# Reading a minibinder interface: a DinB family target

The target is a DinB family protein from Actinomycetota, possibly a single domain of it, and the binder is a 73-residue minibinder. Every structure and binding outcome here is computed, and nothing has been measured.

Target sequence: MEKIEPDLVGDERTLTNQFLDYQRAQIIYKSKGLDPEQVRASLPTSDISVGGMLKHLALVEDYWFDVIFSGRPERAPWNTVDWDSDPDWEWRTGADDPLDELLDSYRDAIARSTATVAKASSLDRLSAVPDSHGRQPSLRWILLHMIEETARHAGHLDLLRESIDGLVGE

Starting binder sequence: MEKLEKLPSRVRFKMYRIYYYLENPGEAEATPEEMDAITKKALAYVKEKYPEYYKEFMDWYNENYGGGLEEAQ

The predicted pose of the binder on its target:
Amino acid sequence: MEKIEPDLVGDERTLTNQFLDYQRAQIIYKSKGLDPEQVRASLPTSDISVGGMLKHLALVEDYWFDVIFSGRPERAPWNTVDWDSDPDWEWRTGADDPLDELLDSYRDAIARSTATVAKASSLDRLSAVPDSHGRQPSLRWILLHMIEETARHAGHLDLLRESIDGLVGE
Amino acid sequence: MEKLEKLPSRVRFKMYRIYYYLENPGEAEATPEEMDAITKKALAYVKEKYPEYYKEFMDWYNENYGGGLEEAQ
Repeated sequence: MEKIEPDLVGDERTLTNQFLDYQRAQIIYKSKGLDPEQVRASLPTSDISVGGMLKHLALVEDYWFDVIFSGRPERAPWNTVDWDSDPDWEWRTGADDPLDELLDSYRDAIARSTATVAKASSLDRLSAVPDSHGRQPSLRWILLHMIEETARHAGHLDLLRESIDGLVGE
Repeated sequence: MEKLEKLPSRVRFKMYRIYYYLENPGEAEATPEEMDAITKKALAYVKEKYPEYYKEFMDWYNENYGGGLEEAQ
């Protein structure tokens, strides 16, 4: 996924897609080229790792676009997890997964999300399924939330990469 | 149901999805078979972990839909 900065002018759908894609590309760019020890490494003050973050972001893509917005059944591996007893499962297990599998999973989730957004006729369309608070967000809200979520984790990834080999940037 | 607020958020999500499927069977990108499977799996979990809530839901369901949503076990 290429790092393409958003246009300065465009309609809402184009710009929100570009901002989300830019953050997705930052995640992929800053995760490449790490060995297994670097993938599992966390900051001294947290259990946040590159591997856990990639798996988490793949989960969040599928949750909002596949499950909430589209109403689709959960995919593996998400449908195999007892989230009540293991609420941080993806963060923990992702630290030990092969990097190429984590990146492929995240790219696949992005592709599914992108196809979902392209099919939707309006950003005003409400999700097919309510969230855990009984709310049905619009696609517009989901896109903005995903920009927020992905950008926050890109910031965490900046710190992880700096601690590993000094790579930072947008 | 007001008692939903007392359940953990992940359990509330399971129940909100069931209510939505009951009220809006044509809105989701899921087949009737997939919706039924999701519903039965969620209710099996709720029956095991929250049996009092499960009973209230099933009483409500049977009164409002005339039955037909029986657990698989």

The binder meets the target with two helices and the loop between them. From helix 2, Phe13 rests against target Val67, Ile68 and Val129, Tyr16 and Tyr20 lie along the target loop around Pro130, and Arg17 pairs with target Glu74. The connecting loop brings Glu29 to target Ser70, Arg72 and Lys119. Helix 3 runs past target Pro73, Asn79 and Asp84.

Each variant carries substitutions in the baseline, meaning the best binder so far, and is compared with it.

## 1. Tyr45 to Glu

For predicted binding to the target, Tyr45 to Glu is very harmful. In helix 3, the tyrosine packs against target Asp84, whereas the variant has no reliable pose. Glutamate removes the ring and brings negative charge toward an aspartate, so repulsion is a plausible cause.

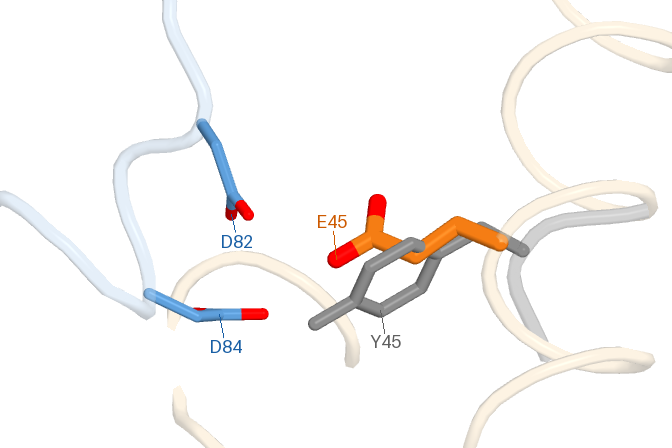
Tyr45 to Glu near target Asp82 and Asp84, with the old side chain gray, the new one orange and target residues blue. Throughout, dashed lines are the polar contacts of just the one model drawn; the text counts only contacts that most of the models share.

## 2. Glu27 to Met and Glu34 to Ile

When Glu27 to Met and Glu34 to Ile are introduced, the modelled complex is much weaker. Loop residue Glu27 only grazes target Ala128, while Glu34 in helix 3 lies against target Pro73. With two acids turned hydrophobic, the binder cannot be placed confidently, and we cannot say which substitution is responsible.

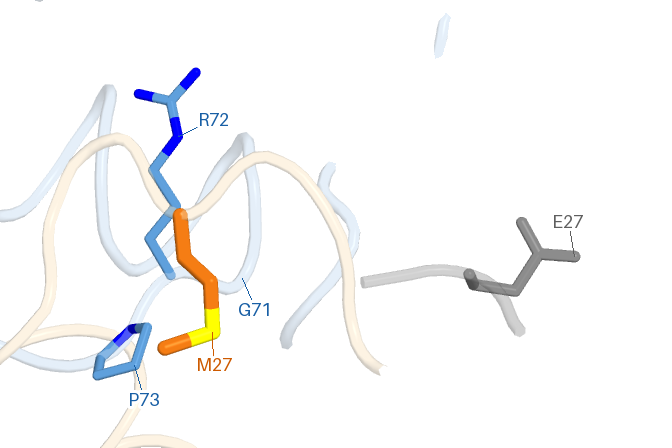
Glu27 to Met, overlaid on the baseline pose, with target Gly71, Arg72 and Pro73.

## 3. Glu29 to Asp and Tyr45 to Met

According to the prediction, the variant with Glu29 to Asp and Tyr45 to Met binds far worse than the baseline. Glu29 forms salt bridges with target Arg72 and Lys119, and its backbone hydrogen-bonds to that of target Ser70. Aspartate keeps the charge but shortens the reach, while methionine removes the ring beside target Asp84. Either could explain why no dependable pose emerges.

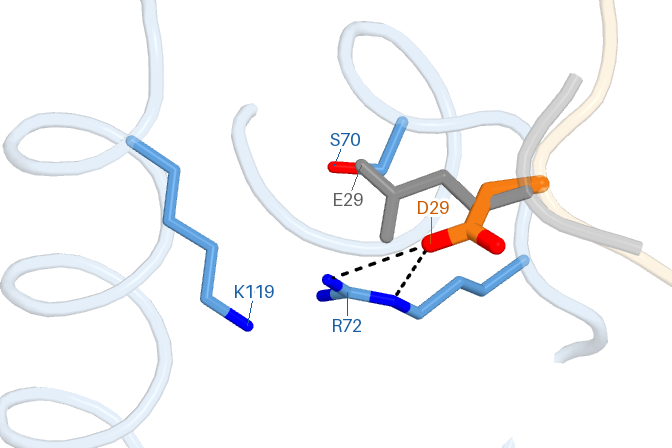
Glu29 to Asp with target Ser70, Arg72 and Lys119.

## 4. Tyr16 to Leu and Glu29 to Leu

On this prediction, Tyr16 to Leu with Glu29 to Leu would make binding much weaker. Tyr16 covers target Pro130, Ser132, His133 and Gly134. Leucine offers less surface there, and at position 29 it cannot form salt bridges. The pose becomes uncertain, and this pair alone cannot separate the two effects.

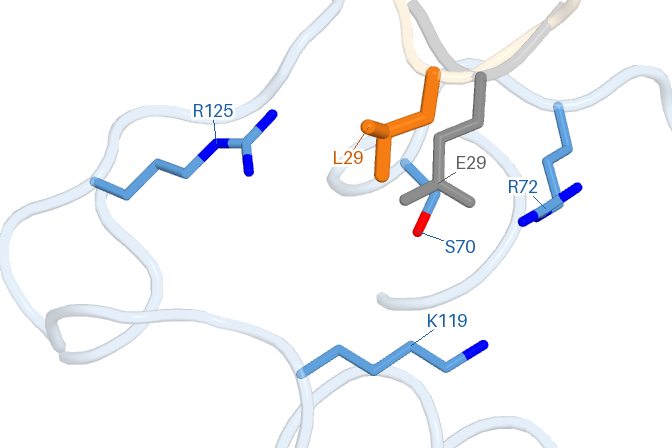
Glu29 to Leu with target Ser70, Arg72, Lys119 and Arg125.

## 5. Glu29 to Ile

Glu29 to Ile is strongly detrimental to predicted binding. No trustworthy pose remains, and this time a single substitution is responsible. A branched hydrocarbon presumably makes a poor partner for the positive charges of target Arg72 and Lys119.

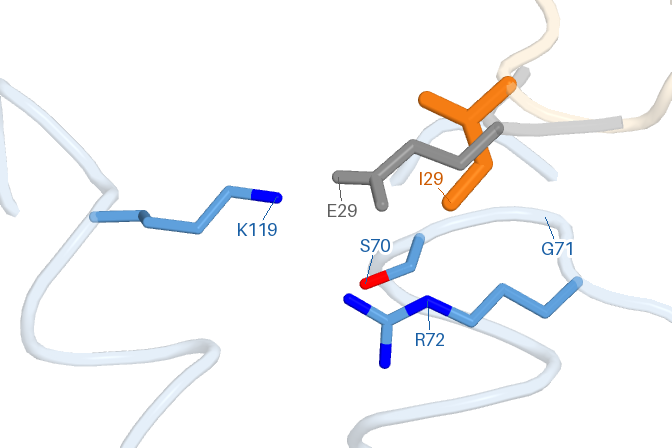
Glu29 to Ile, overlaid on the baseline pose, with target Ser70, Gly71, Arg72 and Lys119.

## 6. Glu29 to His

With Glu29 to His, the computed complex is far weaker. Again the binder's placement is unresolved. Histidine can hydrogen-bond but lacks glutamate's negative charge, which suggests that polarity alone does not satisfy target Arg72 and Lys119.

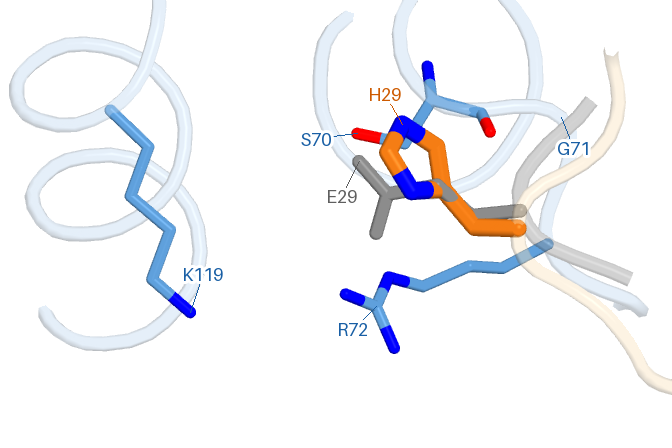
Glu29 to His with target Ser70, Gly71, Arg72 and Lys119.

## 7. Tyr45 to Trp

The Tyr45 to Trp variant is predicted to bind worse than the baseline. Tryptophan still packs against target Asp84, and binder Arg10 even adds contacts with target Trp83 and Asp84, so the contacts do not explain the decline. Perhaps this acidic loop prefers tyrosine's size and hydroxyl, a combination that glutamate and methionine also lack.

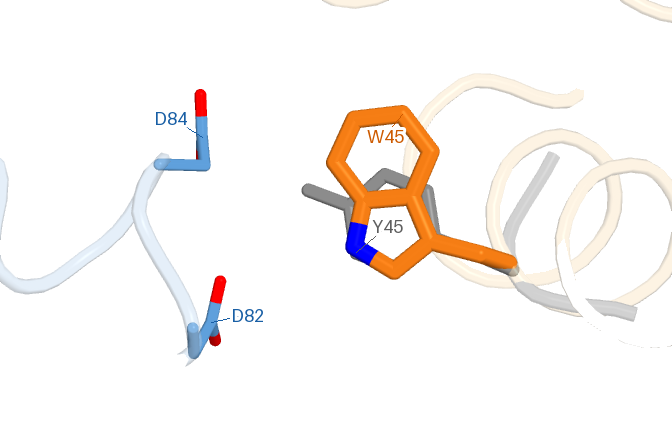
Tyr45 to Trp beside target Asp82 and Asp84.

## 8. Arg10 to Trp and Glu34 to Lys

Arg10 to Trp together with Glu34 to Lys would greatly weaken binding, on this prediction. Arg10, in helix 2, rests on target Trp83 and Pro87. The variant puts a bulky ring there and reverses the charge beside target Pro73. It has no credible pose, and neither change can be singled out.

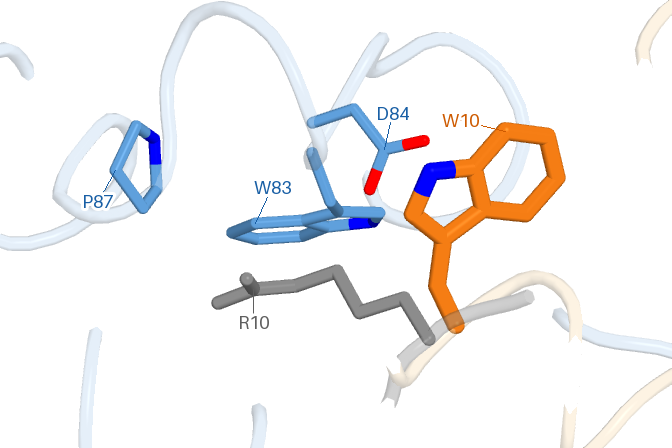
Arg10 to Trp, overlaid on the baseline pose, with target Trp83, Asp84 and Pro87.

## 9. Tyr20 to Lys and Ala28 to Met

For predicted binding, Tyr20 to Lys with Ala28 to Met is beneficial. Tyr20 packs against target Ala128, Val129 and Pro130 and hydrogen-bonds to the Ala128 backbone; lysine keeps only the Pro130 contact. In the loop, Met28 retains alanine's contact with target Gly71 and also reaches target Val129. Binder Ala30 gains a backbone hydrogen bond to target Gly71, and Phe13 now touches target Tyr63.

Methionine may take over hydrophobic surface vacated by the tyrosine, helping the loop settle, although neither substitution is tested alone. Both are carried forward in the new baseline.

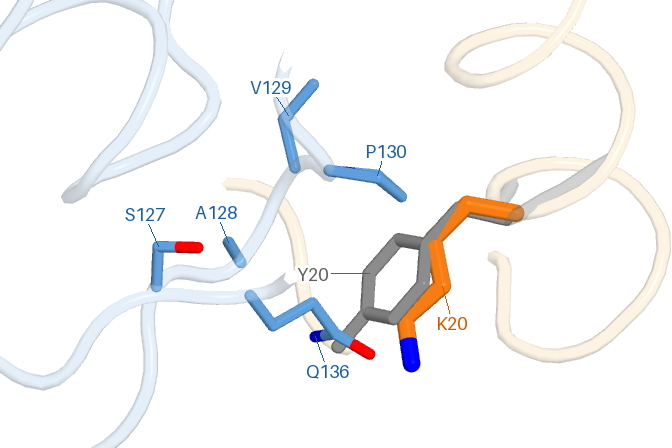
Tyr20 to Lys with target Ala128, Val129, Pro130 and Gln136.

## 10. Tyr16 to Leu

When Tyr16 to Leu is introduced alone, predicted binding is about the same. Of the tyrosine's partners, leucine keeps only target Ser132. Elsewhere, binder Phe13 leaves target Tyr63, Val11 meets target Asp84, and Tyr45 moves from target Asp84 to hydrogen-bond with Asp82. The broad ring contact seems dispensable, pointing to position 29 as the likelier problem in variant 4. The baseline keeps Tyr16.

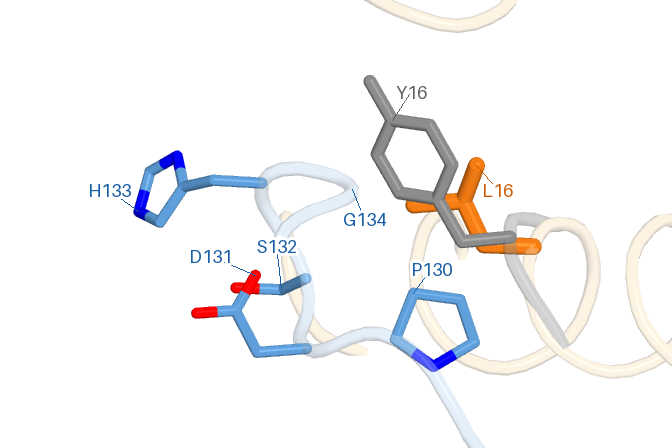
Tyr16 to Leu along the target loop from Pro130 to Gly134.

## 11. Glu29 to Gln

According to the prediction, the Glu29 to Gln variant binds less well than the baseline. Glutamine stays against target Ser70 and hydrogen-bonds to target Arg72, but both salt bridges disappear, as do the backbone bonds from binder positions 29 and 30 to target Gly71. Because glutamine nearly matches glutamate in shape, this is good evidence that the charge matters.

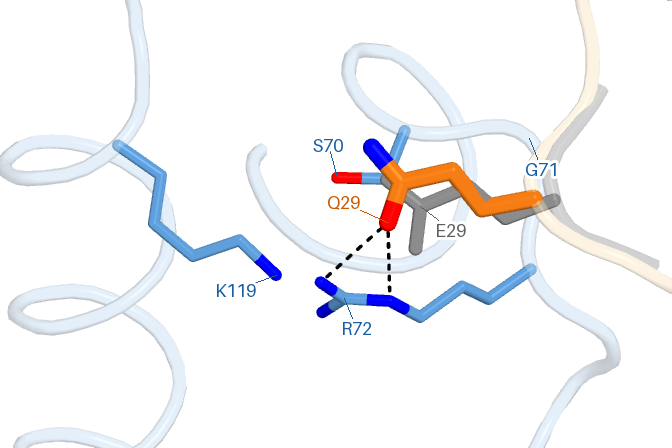
Glu29 to Gln with target Ser70, Gly71, Arg72 and Lys119.

## 12. Arg10 to Tyr

On this prediction, Arg10 to Tyr would make binding stronger. Both side chains pack against target Trp83. The other changes lie elsewhere: binder Pro8 meets target Asp84, Glu27 forms a salt bridge with target Arg125, and Tyr45 hydrogen-bonds to target Asp82, while Phe13 loses target Tyr63.

Tyrosine may seat better against the indole ring and adjust the whole pose. That need not hold for every aromatic, since tryptophan here was part of a much weaker pair. Tyr10 joins the baseline.

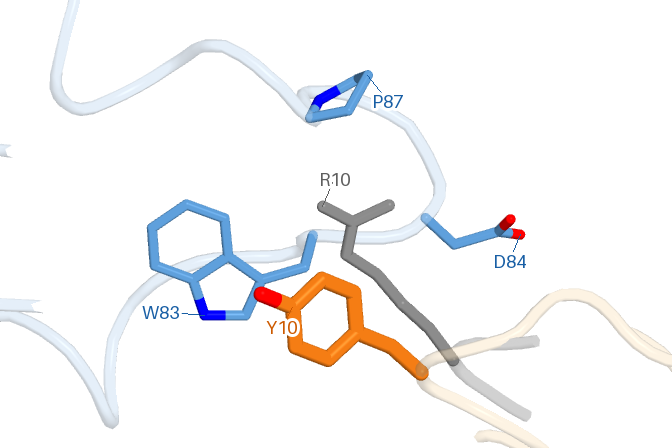
Arg10 to Tyr with target Trp83, Asp84 and Pro87.

## 13. Glu29 to Asp and Lys41 to Asn

Glu29 to Asp with Lys41 to Asn is very damaging to modelled binding. Aspartate keeps the salt bridge to target Lys119 but loses that to Arg72. In helix 3, Asn41 gives up lysine's hydrogen bond to the target Asn79 backbone and finds no lasting partner. The loop also loses its backbone bonds to target Gly71 and its bridge to target Arg125, despite new contacts from helix 2 to target Glu74. Both side chains may be too short, but their shares are unknown.

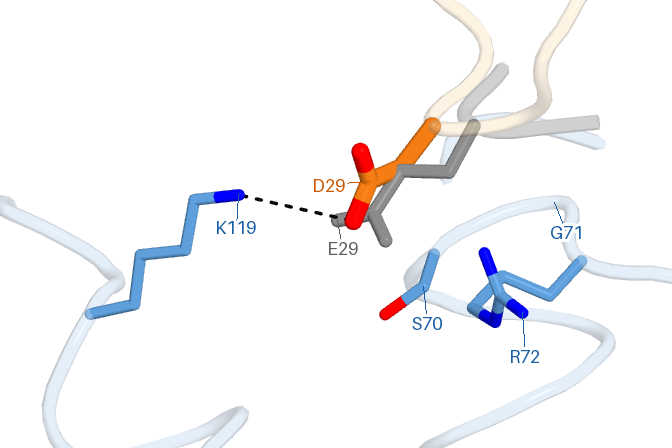
Glu29 to Asp with target Ser70, Gly71, Arg72 and Lys119.

## 14. Arg12 to Asn and Glu27 to Met

Once Arg12 to Asn and Glu27 to Met are introduced, the predicted complex is much weaker. Asn12, in helix 2, touches target Ser132 without arginine's hydrogen bond to its backbone. Met27 cannot form the salt bridge with target Arg125 and only brushes target Ser70 and Ala128. The loop's backbone bonds to target Gly71 also vanish. Either lost polar link could contribute, and a new hydrogen bond from binder Lys20 to target Gln136 does not compensate.

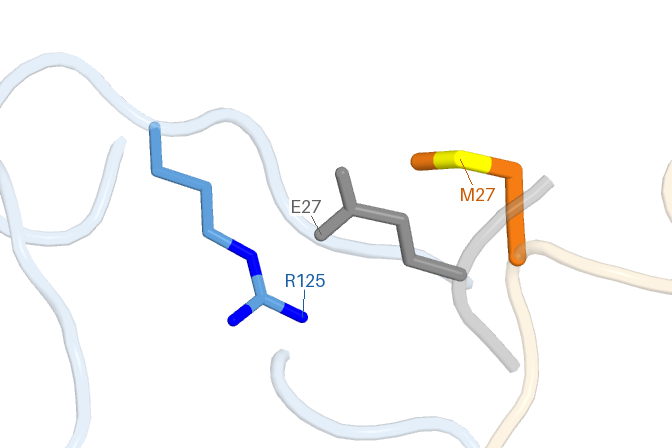
Glu27 to Met beside target Arg125.

## 15. Phe13 to Met and Glu27 to Gln

The variant with Phe13 to Met and Glu27 to Gln is predicted to bind far worse than the baseline. Phe13 contacts target Val67, Ile68, Val129 and Ser132, whereas methionine touches only target Tyr63. Gln27 loses the bridge to target Arg125. Binder Arg17 trades target Glu74 for the backbone of target Gly71 and Arg72, and the loop again loses its bonds to Gly71. The flat ring probably fills this hydrophobic patch better, but the lost charge may matter too.

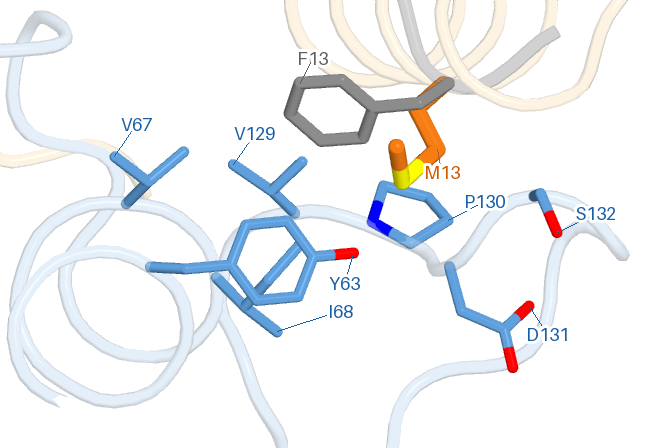
Phe13 to Met with target Tyr63, Val67, Ile68, Val129 and Ser132.

## The resulting design

The best design overall is variant 12, combining Arg10 to Tyr, Tyr20 to Lys and Ala28 to Met. It is predicted to bind far better than the starting design, with a confidently modelled interface.

Final binder sequence: MEKLEKLPSYVRFKMYRIYKYLENPGEMEATPEEMDAITKKALAYVKEKYPEYYKEFMDWYNENYGGGLEEAQ

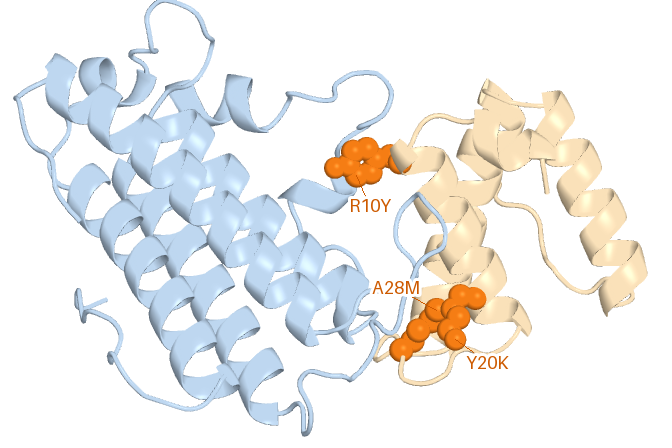
The final complex, with the target pale blue, the binder pale orange and the side chains that differ from the start as orange spheres.

## What this target wants

The predictions most clearly favor glutamate at binder position 29, with the charge and length to reach both target Arg72 and Lys119. They also favor a loop that pairs its backbone with target Ser70 and Gly71. Tyrosine is preferred at position 10, against target Trp83, and at position 45, beside target Asp82 and Asp84. Lys20 and Met28 are favored as a pair near target Val129 and Pro130, while position 16 tolerates leucine.

With less certainty, because these positions change only in pairs, the predictions favor keeping Phe13 on the hydrophobic patch, Glu27 facing target Arg125, Glu34 beside target Pro73, and the long side chains of Arg12 and Lys41 reaching the target backbone. They argue against neutralizing or probably shortening Glu29, and against an acid or a larger ring at position 45.